Side-chain changes in a nanobody designed against UPF0250 protein CL799_03335

The site on UPF0250 protein CL799_03335, from Gammaproteobacteria, posed a mixed chemical problem. Its strand residues were largely hydrophobic, while its helical part interspersed aromatic and aliphatic side chains with polar ones, which are costly to bury without hydrogen-bond partners. All structures and binding effects described here were predicted by computation, and none was measured.

Target sequence: MNKESLLEYPTEFPIKALGRKHPDFREHVLKVIAIHAQFDNENDVREQISSNGNFISVTVTFMAENQEQVDSIYQSLHEHELVLMVF

Starting nanobody sequence: QVQLQESGGGLVQAGGSLTLSCAVSGLTFRLLAMGWFRQAPGKEREFVAAILRYAGSTYYTDSVKGRFTISRDNAKNTVFLQMNSLKPEDTAVYYCAAAEGFSPRLQGEPGLYDYWGQGTQVTVSS

Predicted starting complex, target first:
């Protein structure tokens, strides 16, 4: 069995997107993720601004149902012009 | 902690083929990308190829496109580099690398990668 490092679905999965500080960054990230997943905007989302103030990250934790769903979210975030990195 | 170990290097004639392997251990589910870099004597480490864990997208430096193929076996936590039609200029130490974060615009930057193997020598003779 080849399961030592594989995720077993369904599972809680945190995805983080990092970008330059931008007033609409949170909203853009949430719209992208909402295409593929359901989550509570108030309880499942964490926002952080870097210590120097130049970068913002948004972390969304959702119940991931399968690898295809997670892959689609990462791909959509990679394509967004405001997103510099994903985690 | 993540650890990477390359294998499969060696001496090969020009035009020949080699398969490099990178065994990955530790907390690997956080890794978004795996890649290969190489360093020839007297040169800086250069990007060769990368593969995304979730999307399966692959990236290659121009000089290896069509000759090298990166692939991943998630079940075995192993990344491969199939090198075909090898040339003397492919001679280098090849390093496996892994990253917890990824940017398509920066995939070739060594600084994007958090973990590195010890390297395996590939020598292509004319």
């Amino acid at each position: 069995m080849n399961k030592e490092s594989l995720l077993e679905y369904p599972t809680e999965f945190p995805i983080k997107a990092l970008g330059r500080k931008h007033p609409d960054f949170r909203e853009h990230v949430l719209k992208v993720i909402a295409i593929h997943a359901q989550f509570d905007n108030e309880n499942d989302v964490r926002e952080q601004i870097s210590s120097n103030g130049n970068f913002i990250s948004v972390t969304v934790t959702f119940m991931a149902e399968n690898q295809e769903q997670v892959d689609s979210i990462y791909q959509s975030l990679h394509e967004h012009e405001l997103v510099l990195m994903v985690f | 902690q993540v650890q990477l170990q390359e294998s499969g290097g060696g001496l090969v004639q020009a035009g020949g083929s080699l398969t490099l392997s990178c065994a990955v251990s530790g907390l690997t589910f956080r890794l978004l990308a795996m890649g290969w870099f190489r360093q020839a004597p007297g040169k800086e480490r250069e990007f060769v190829a990368a593969i995304l864990r979730y999307a399966g997208s692959t990236y290659y430096t121009d000089s290896v496109k069509g000759r090298f193929t990166i692939s991943r076996d998630n079940a075995k936590n192993t990344v491969f580099l199939q090198m075909n039609s090898l040339k003397p200029e492919d001679t280098a130490v090849y390093y496996c690398a892994a990253a917890e974060g990824f940017s398509p615009r920066l995939q070739g930057e060594p600084g994007l990668y958090d973990y590195w193997g010890q390297g395996t020598q590939v020598t292509v003779s004319s």

Each mutant was made from the baseline, the best design up to that point, and compared with it. Residues belong to the nanobody unless marked as the target's.

The first mutant was F29N/L32V/S103Y. In CDR1, F29 had rested against target L7, and L32 against target Y74, V86 and F87. In CDR3, S103 had hydrogen-bonded to the target L84 backbone and touched target M85. The predicted effect was negative, and no reliable binding pose emerged. Lost hydrophobic surface or a bulky replacement for serine could each have been responsible.

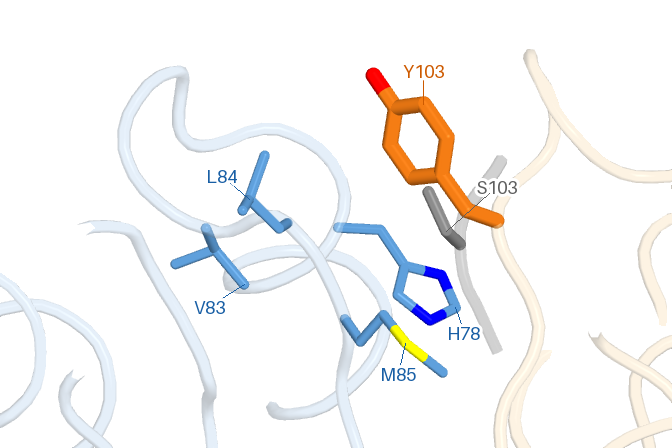
S103Y overlaid on the baseline pose, with the old side chain gray, the new one orange and target H78, V83, L84 and M85 blue. Throughout, dashed lines are the polar contacts of just the one model drawn; the text follows the consensus of the predictions, so the two can differ.

L52R/R53G/Q107L altered two CDR2 residues, L52 and R53, which had grazed target H78 and Q67 respectively, and Q107 in CDR3, which had no steady contact. This mutant had a negative predicted effect and could not be placed with confidence. Such light contacts did not explain the result, although glycine may have loosened the loop.

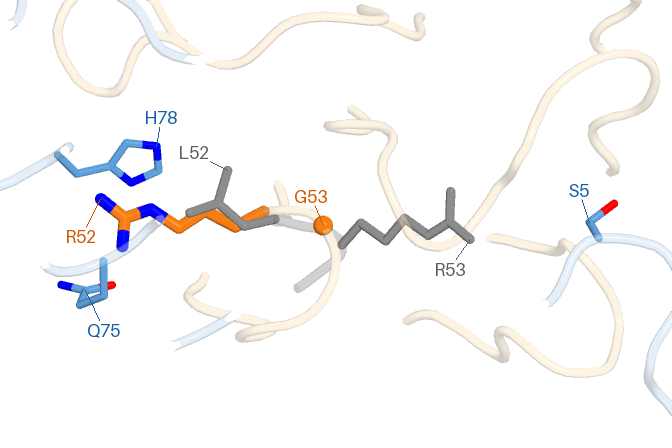
L52R and R53G overlaid on the baseline pose, with target S5, Q75 and H78.

L52I/R53V/Y54F changed the same CDR2 pair along with Y54, whose ring had lain against target F13, D71 and Y74. The effect was predicted to be negative. No dependable pose was found, perhaps because adjacent beta-branched residues altered the loop's shape. Removal of the tyrosine hydroxyl could not be judged separately.

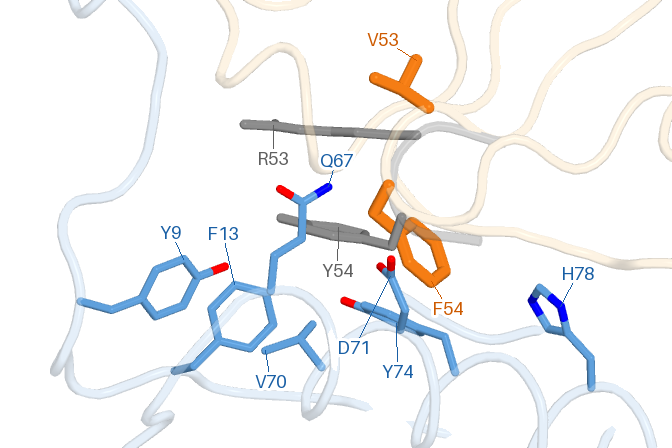
Y54F and R53V overlaid on the baseline pose, with target F13, Q67, D71 and Y74.

In L52N/R53L/Y54S, the two lightly touching residues changed again, and serine replaced the ring that had met target F13, D71 and Y74. A negative predicted effect followed, with the complex left undefined. Serine was probably too small to cover the two target aromatics.

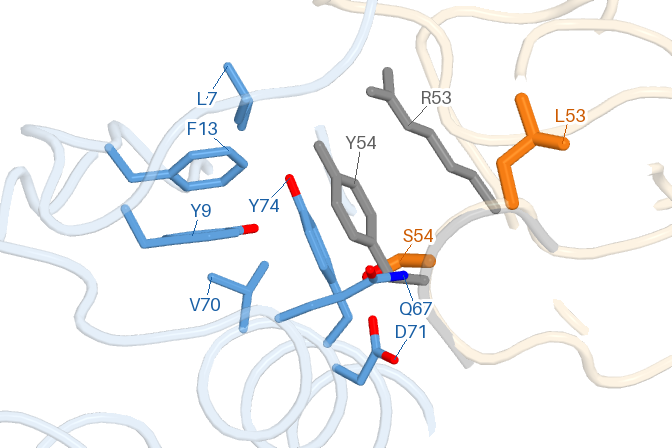
Y54S and R53L overlaid on the baseline pose, with target F13, V70, D71 and Y74.

L32N/Y54F/P104T spanned all three loops. L32 had contacted target Y74, V86 and F87, Y54 target F13, D71 and Y74, and P104 target H78. The predicted effect was strongly positive, and this mutant became the baseline. N32 retained target F87 and T104 retained target H78. F54 lay against target F13, Q67, V70 and Y74, while the A55 backbone gained a hydrogen bond to target D71. Without its hydroxyl, the ring may have settled better into the hydrophobic patch. However, Y54F had also appeared in an unfavorable combination, so the gain could be assigned only to the three changes together.

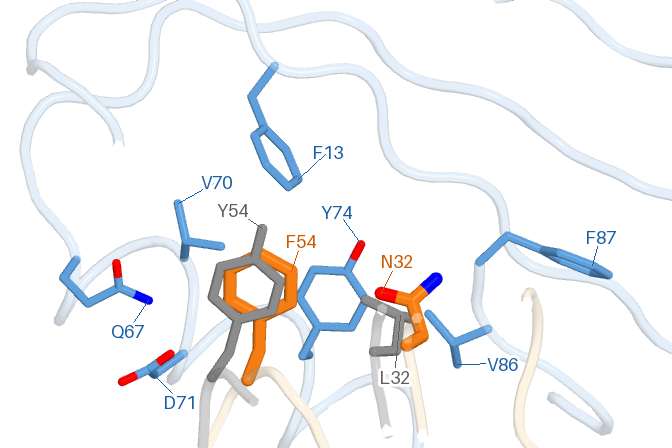
Y54F and L32N with target F13, Q67, V70, D71, Y74 and F87.

In L27V/R53W/P110A, only R53 had a steady partner, a hydrogen bond to the target E4 backbone in the new baseline. The prediction showed a strongly negative effect, with no trustworthy pose. The contacts offered no clear cause, and changes at L27 in CDR1 or P110 in CDR3 might have acted through loop shape.

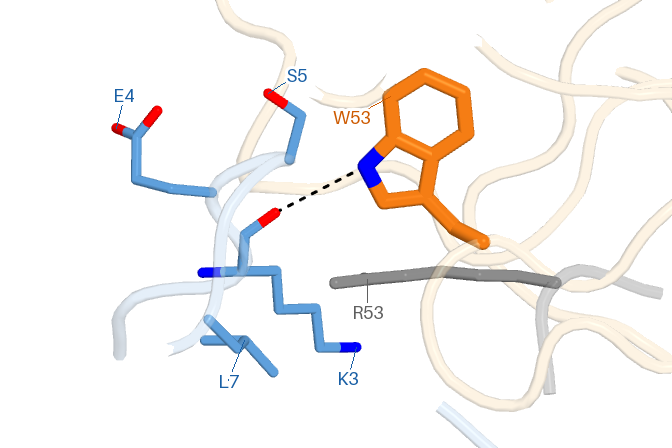
R53W with target K3, E4, S5 and L7.

L31I/T104E/L106F replaced L31, which had no steady contact, T104, which leaned on target H78, and L106, which brushed target L84. Its predicted effect was strongly negative. The nanobody had no settled position, possibly because CDR3 could not accommodate the added charge or bulk.

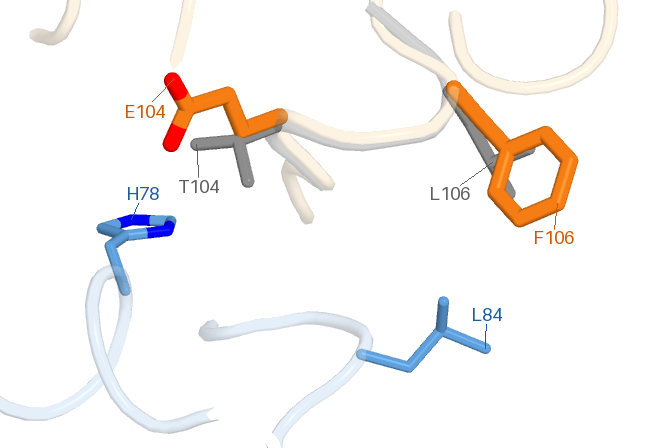
T104E and L106F overlaid on the baseline pose, with target H78 and L84.

L52T/R53W/G56S was confined to CDR2, where L52 had grazed target H78, R53 had bonded to the target E4 backbone, and G56 had no regular partner. The predicted effect was positive, and these changes were carried into the baseline. T52 and W53 made no steady contact, and S56 only brushed target D71. The pose shifted, however, and R30 in CDR1 now lay against target F13 and hydrogen-bonded to the backbones of target P14 and F87. The benefit therefore seemed indirect. Evidently, R53W and the loss of the bond to target E4 were tolerable in this setting.

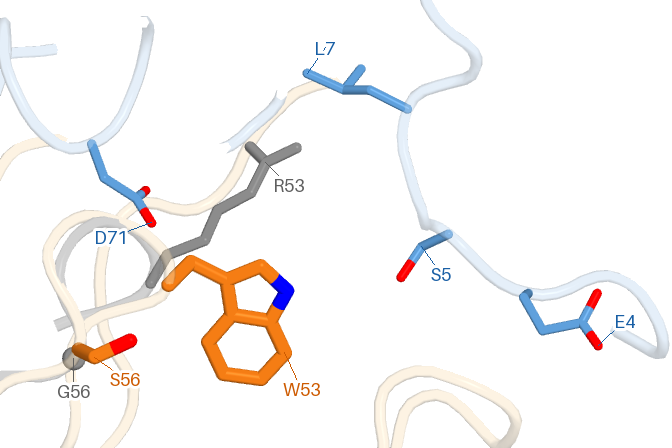
R53W and G56S with target E4, S5, L7 and D71.

L27R/N32T/T104K changed residues that had touched target M1, F87 and H78 respectively. Here the predicted effect was negative. In a shifted pose, R27 grazed target S5, T32 added target Y74, and K104 added a hydrogen bond to the target H78 backbone. F29 reached target L7, but R30 lost target F13, and F54 exchanged target F13 and V70 for target D71 and Q75. The new contacts apparently did not repay the lost hydrophobic packing.

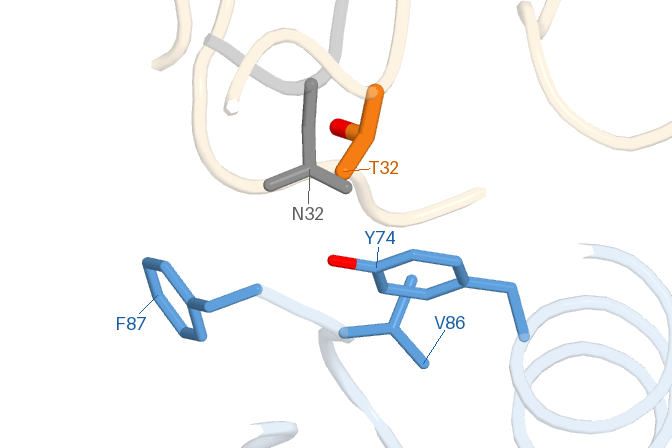
N32T with target Y74, V86 and F87.

Before L27G/R30W/A55K, L27 had touched target M1, and R30 had rested on target F13 while bonding to target P14, Y74 and F87. A55 had met target Q75 and bonded through its backbone to target D71. The predicted effect was about neutral, and the baseline was retained. W30 kept target F13 and Y74 and added target K3, while K55 preserved the backbone bond. As the pose moved, F54 lost target F13 and V70, but W53 gained target L7, F13 and Q67, which may have compensated.

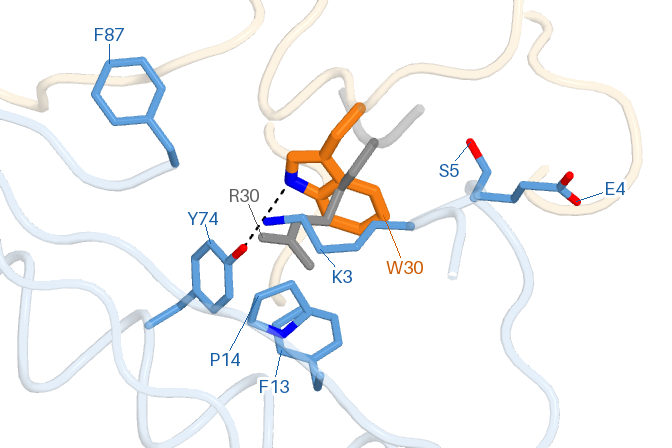
R30W with target K3, F13, P14, Y74 and F87.

G101D/S103T/L112T altered CDR3. G101 had skimmed target M85, V86 and F87, S103 had bonded to the target L84 backbone, and both S103 and L112 had contacted target M85. A strongly negative effect was predicted, without a reliable pose. Aspartate may have been too large and too charged for this hydrophobic strand, though either threonine could also have contributed.

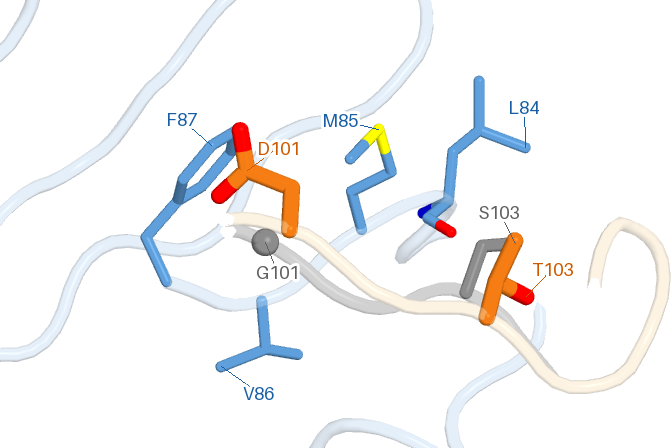
G101D and S103T overlaid on the baseline pose, with target L84, M85, V86 and F87.

R30S/F54W/S103D replaced the arginine bonded to target P14, Y74 and F87, the ring on target F13, V70 and Y74, and the serine bonded to target L84. The predicted effect proved strongly negative. No convincing complex remained, plausibly because contacts in all three loops were disturbed at once.

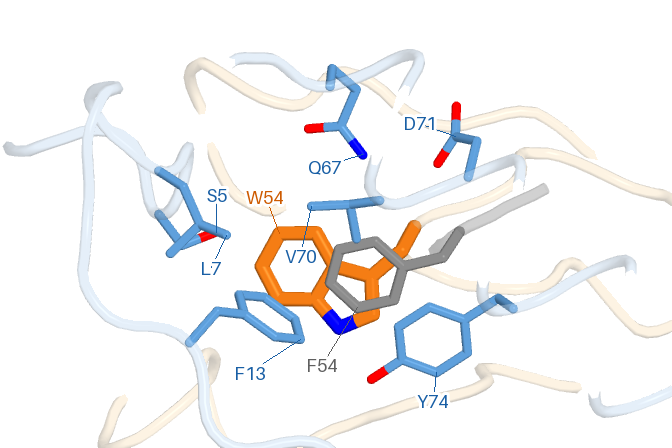
F54W overlaid on the baseline pose, with target F13, Q67, V70 and Y74.

R30V/S56R/S103I changed the same hydrogen-bonding arginine and serine, plus S56 at the edge of target D71. This set also gave a strongly negative predicted effect and an uncertain placement. Valine and isoleucine cannot form side-chain hydrogen bonds, which may have cost the links to the target backbone.

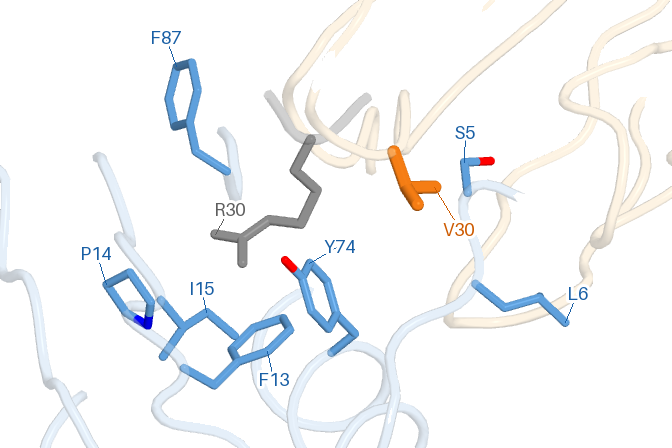
R30V overlaid on the baseline pose, with target F13, P14, Y74 and F87.

In N32P/F54Y/T104L, N32 had touched target F87, F54 target F13, V70 and Y74, and T104 target H78. The effect on predicted binding was strongly negative, and no pose was well supported. Proline may have distorted CDR1, and the restored hydroxyl may have suited the current pose poorly, but these possibilities were not separated.

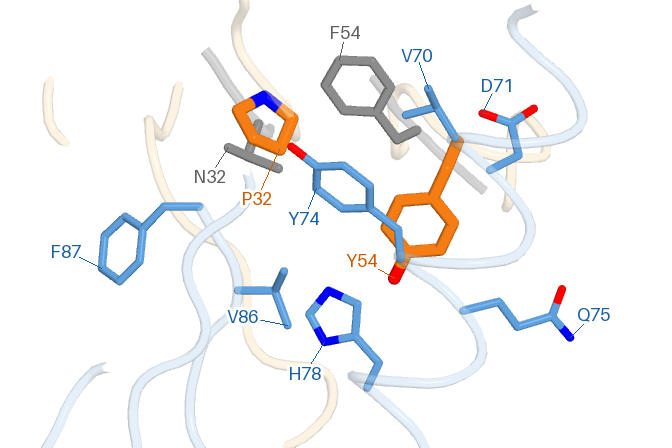
F54Y and N32P with target V70, D71, Y74, V86 and F87.

W53T/A55M/F102M involved W53, which lacked a steady contact, A55 beside target D71 and Q75, and F102, which lay on target H78 and shared a backbone hydrogen bond with target V86. The predicted effect was strongly negative, leaving no clear binding mode. Since a long lysine had been tolerated at position 55, loss of one or both aromatic rings seemed the likelier cause.

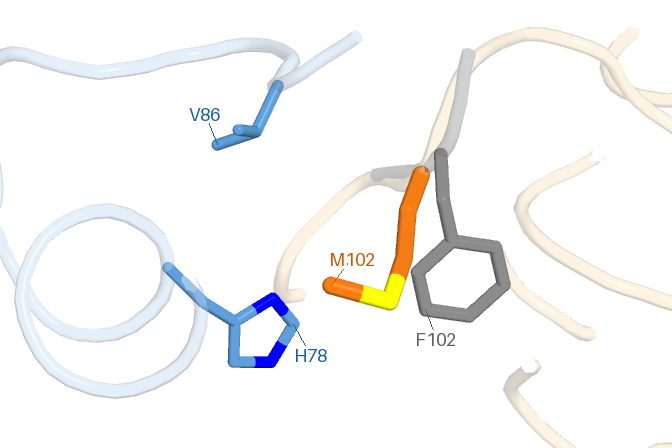
F102M with target H78 and V86.

G26L/W53Y/F102M again replaced the ring on target H78, along with two residues that had no lasting contact. Once more the prediction was for a strongly negative effect, with no secure pose. Position 53 stayed aromatic, which suggested that flexible methionine was a poor substitute for F102, although that change was never tested alone.

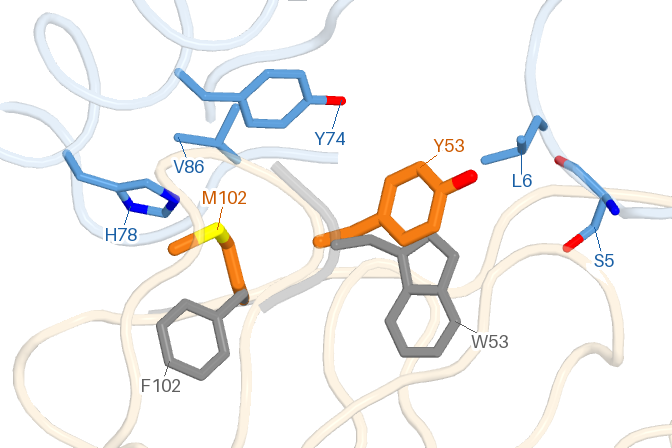
F102M and W53Y overlaid on the baseline pose, with target Y74, H78 and V86.

F54L/A55P/S56G changed the ring on target F13, V70 and Y74, the alanine bonded to target D71, and the serine that brushed the same aspartate. Its predicted effect was negative. L54 kept target V70 and Y74 but exchanged target F13 for target K3, and G56 made no steady contact. P55 touched target D71 without the hydrogen bond, as expected for a residue lacking a backbone NH. Both the missing bond and the missing ring probably mattered.

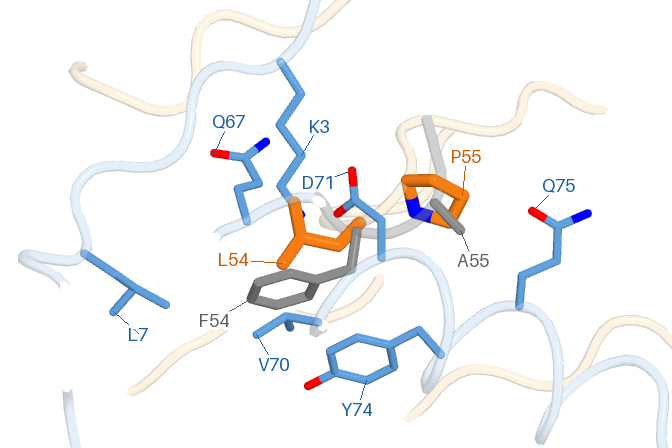
F54L and A55P with target K3, V70, D71, Y74 and Q75.

F54W/S103N/R105G enlarged the same ring and replaced S103 and R105, which had bonded to the backbones of target L84 and E81 respectively. The predicted effect was strongly negative, and the nanobody could not be reliably positioned. Crowding at positions 54 and 103, or a looser CDR3, could have accounted for this.

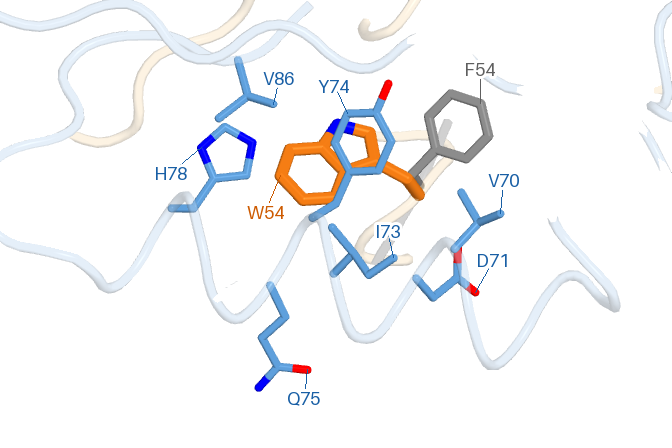
F54W overlaid on the baseline pose, with target V70, D71, Y74, Q75 and H78.

The best design overall combined L32N/Y54F/P104T with L52T/R53W/G56S. Relative to the start, its predicted effect was strongly positive, and its interface was modelled with moderate confidence.

Final nanobody sequence: QVQLQESGGGLVQAGGSLTLSCAVSGLTFRLNAMGWFRQAPGKEREFVAAITWFASSTYYTDSVKGRFTISRDNAKNTVFLQMNSLKPEDTAVYYCAAAEGFSTRLQGEPGLYDYWGQGTQVTVSS

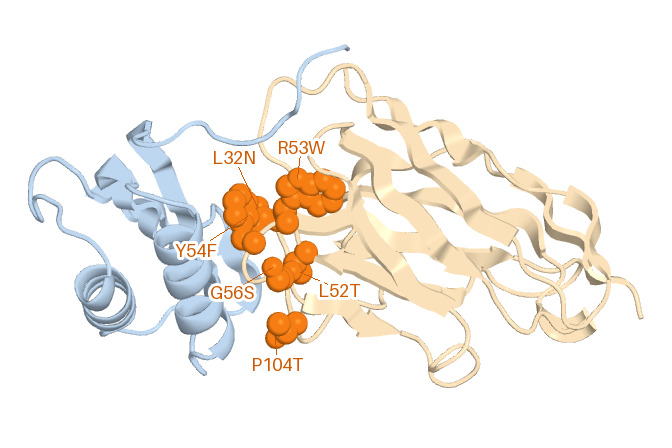
The whole final complex, with the target pale blue, the nanobody pale orange and side chains that differ from the start as orange spheres.

The predictions favored a binder that covered the target's hydrophobic patches while hydrogen-bonding to its exposed backbone. In CDR2, this meant phenylalanine at 54 against target F13, V70 and Y74, and a free backbone NH at 55 for target D71. In CDR1, it meant asparagine at 32 beside target F87 and a large hydrogen-bond donor at 30 reaching target F13 and Y74, either arginine or, in one combination, tryptophan. In CDR3, the favored arrangement had phenylalanine at 102 and threonine at 104 on target H78, backbone pairing with target V86, a small serine at 103 bonded to target L84, arginine at 105 bonded to target E81, and leucine at 112 on target M85.

The predictions disfavored mutants with anything larger than serine at 103, methionine at 102, charge at 101 or 104, small residues at 30, proline at 32 or 55, or a replacement for F54. Because every mutant carried several changes, these preferences remained inferences from combinations.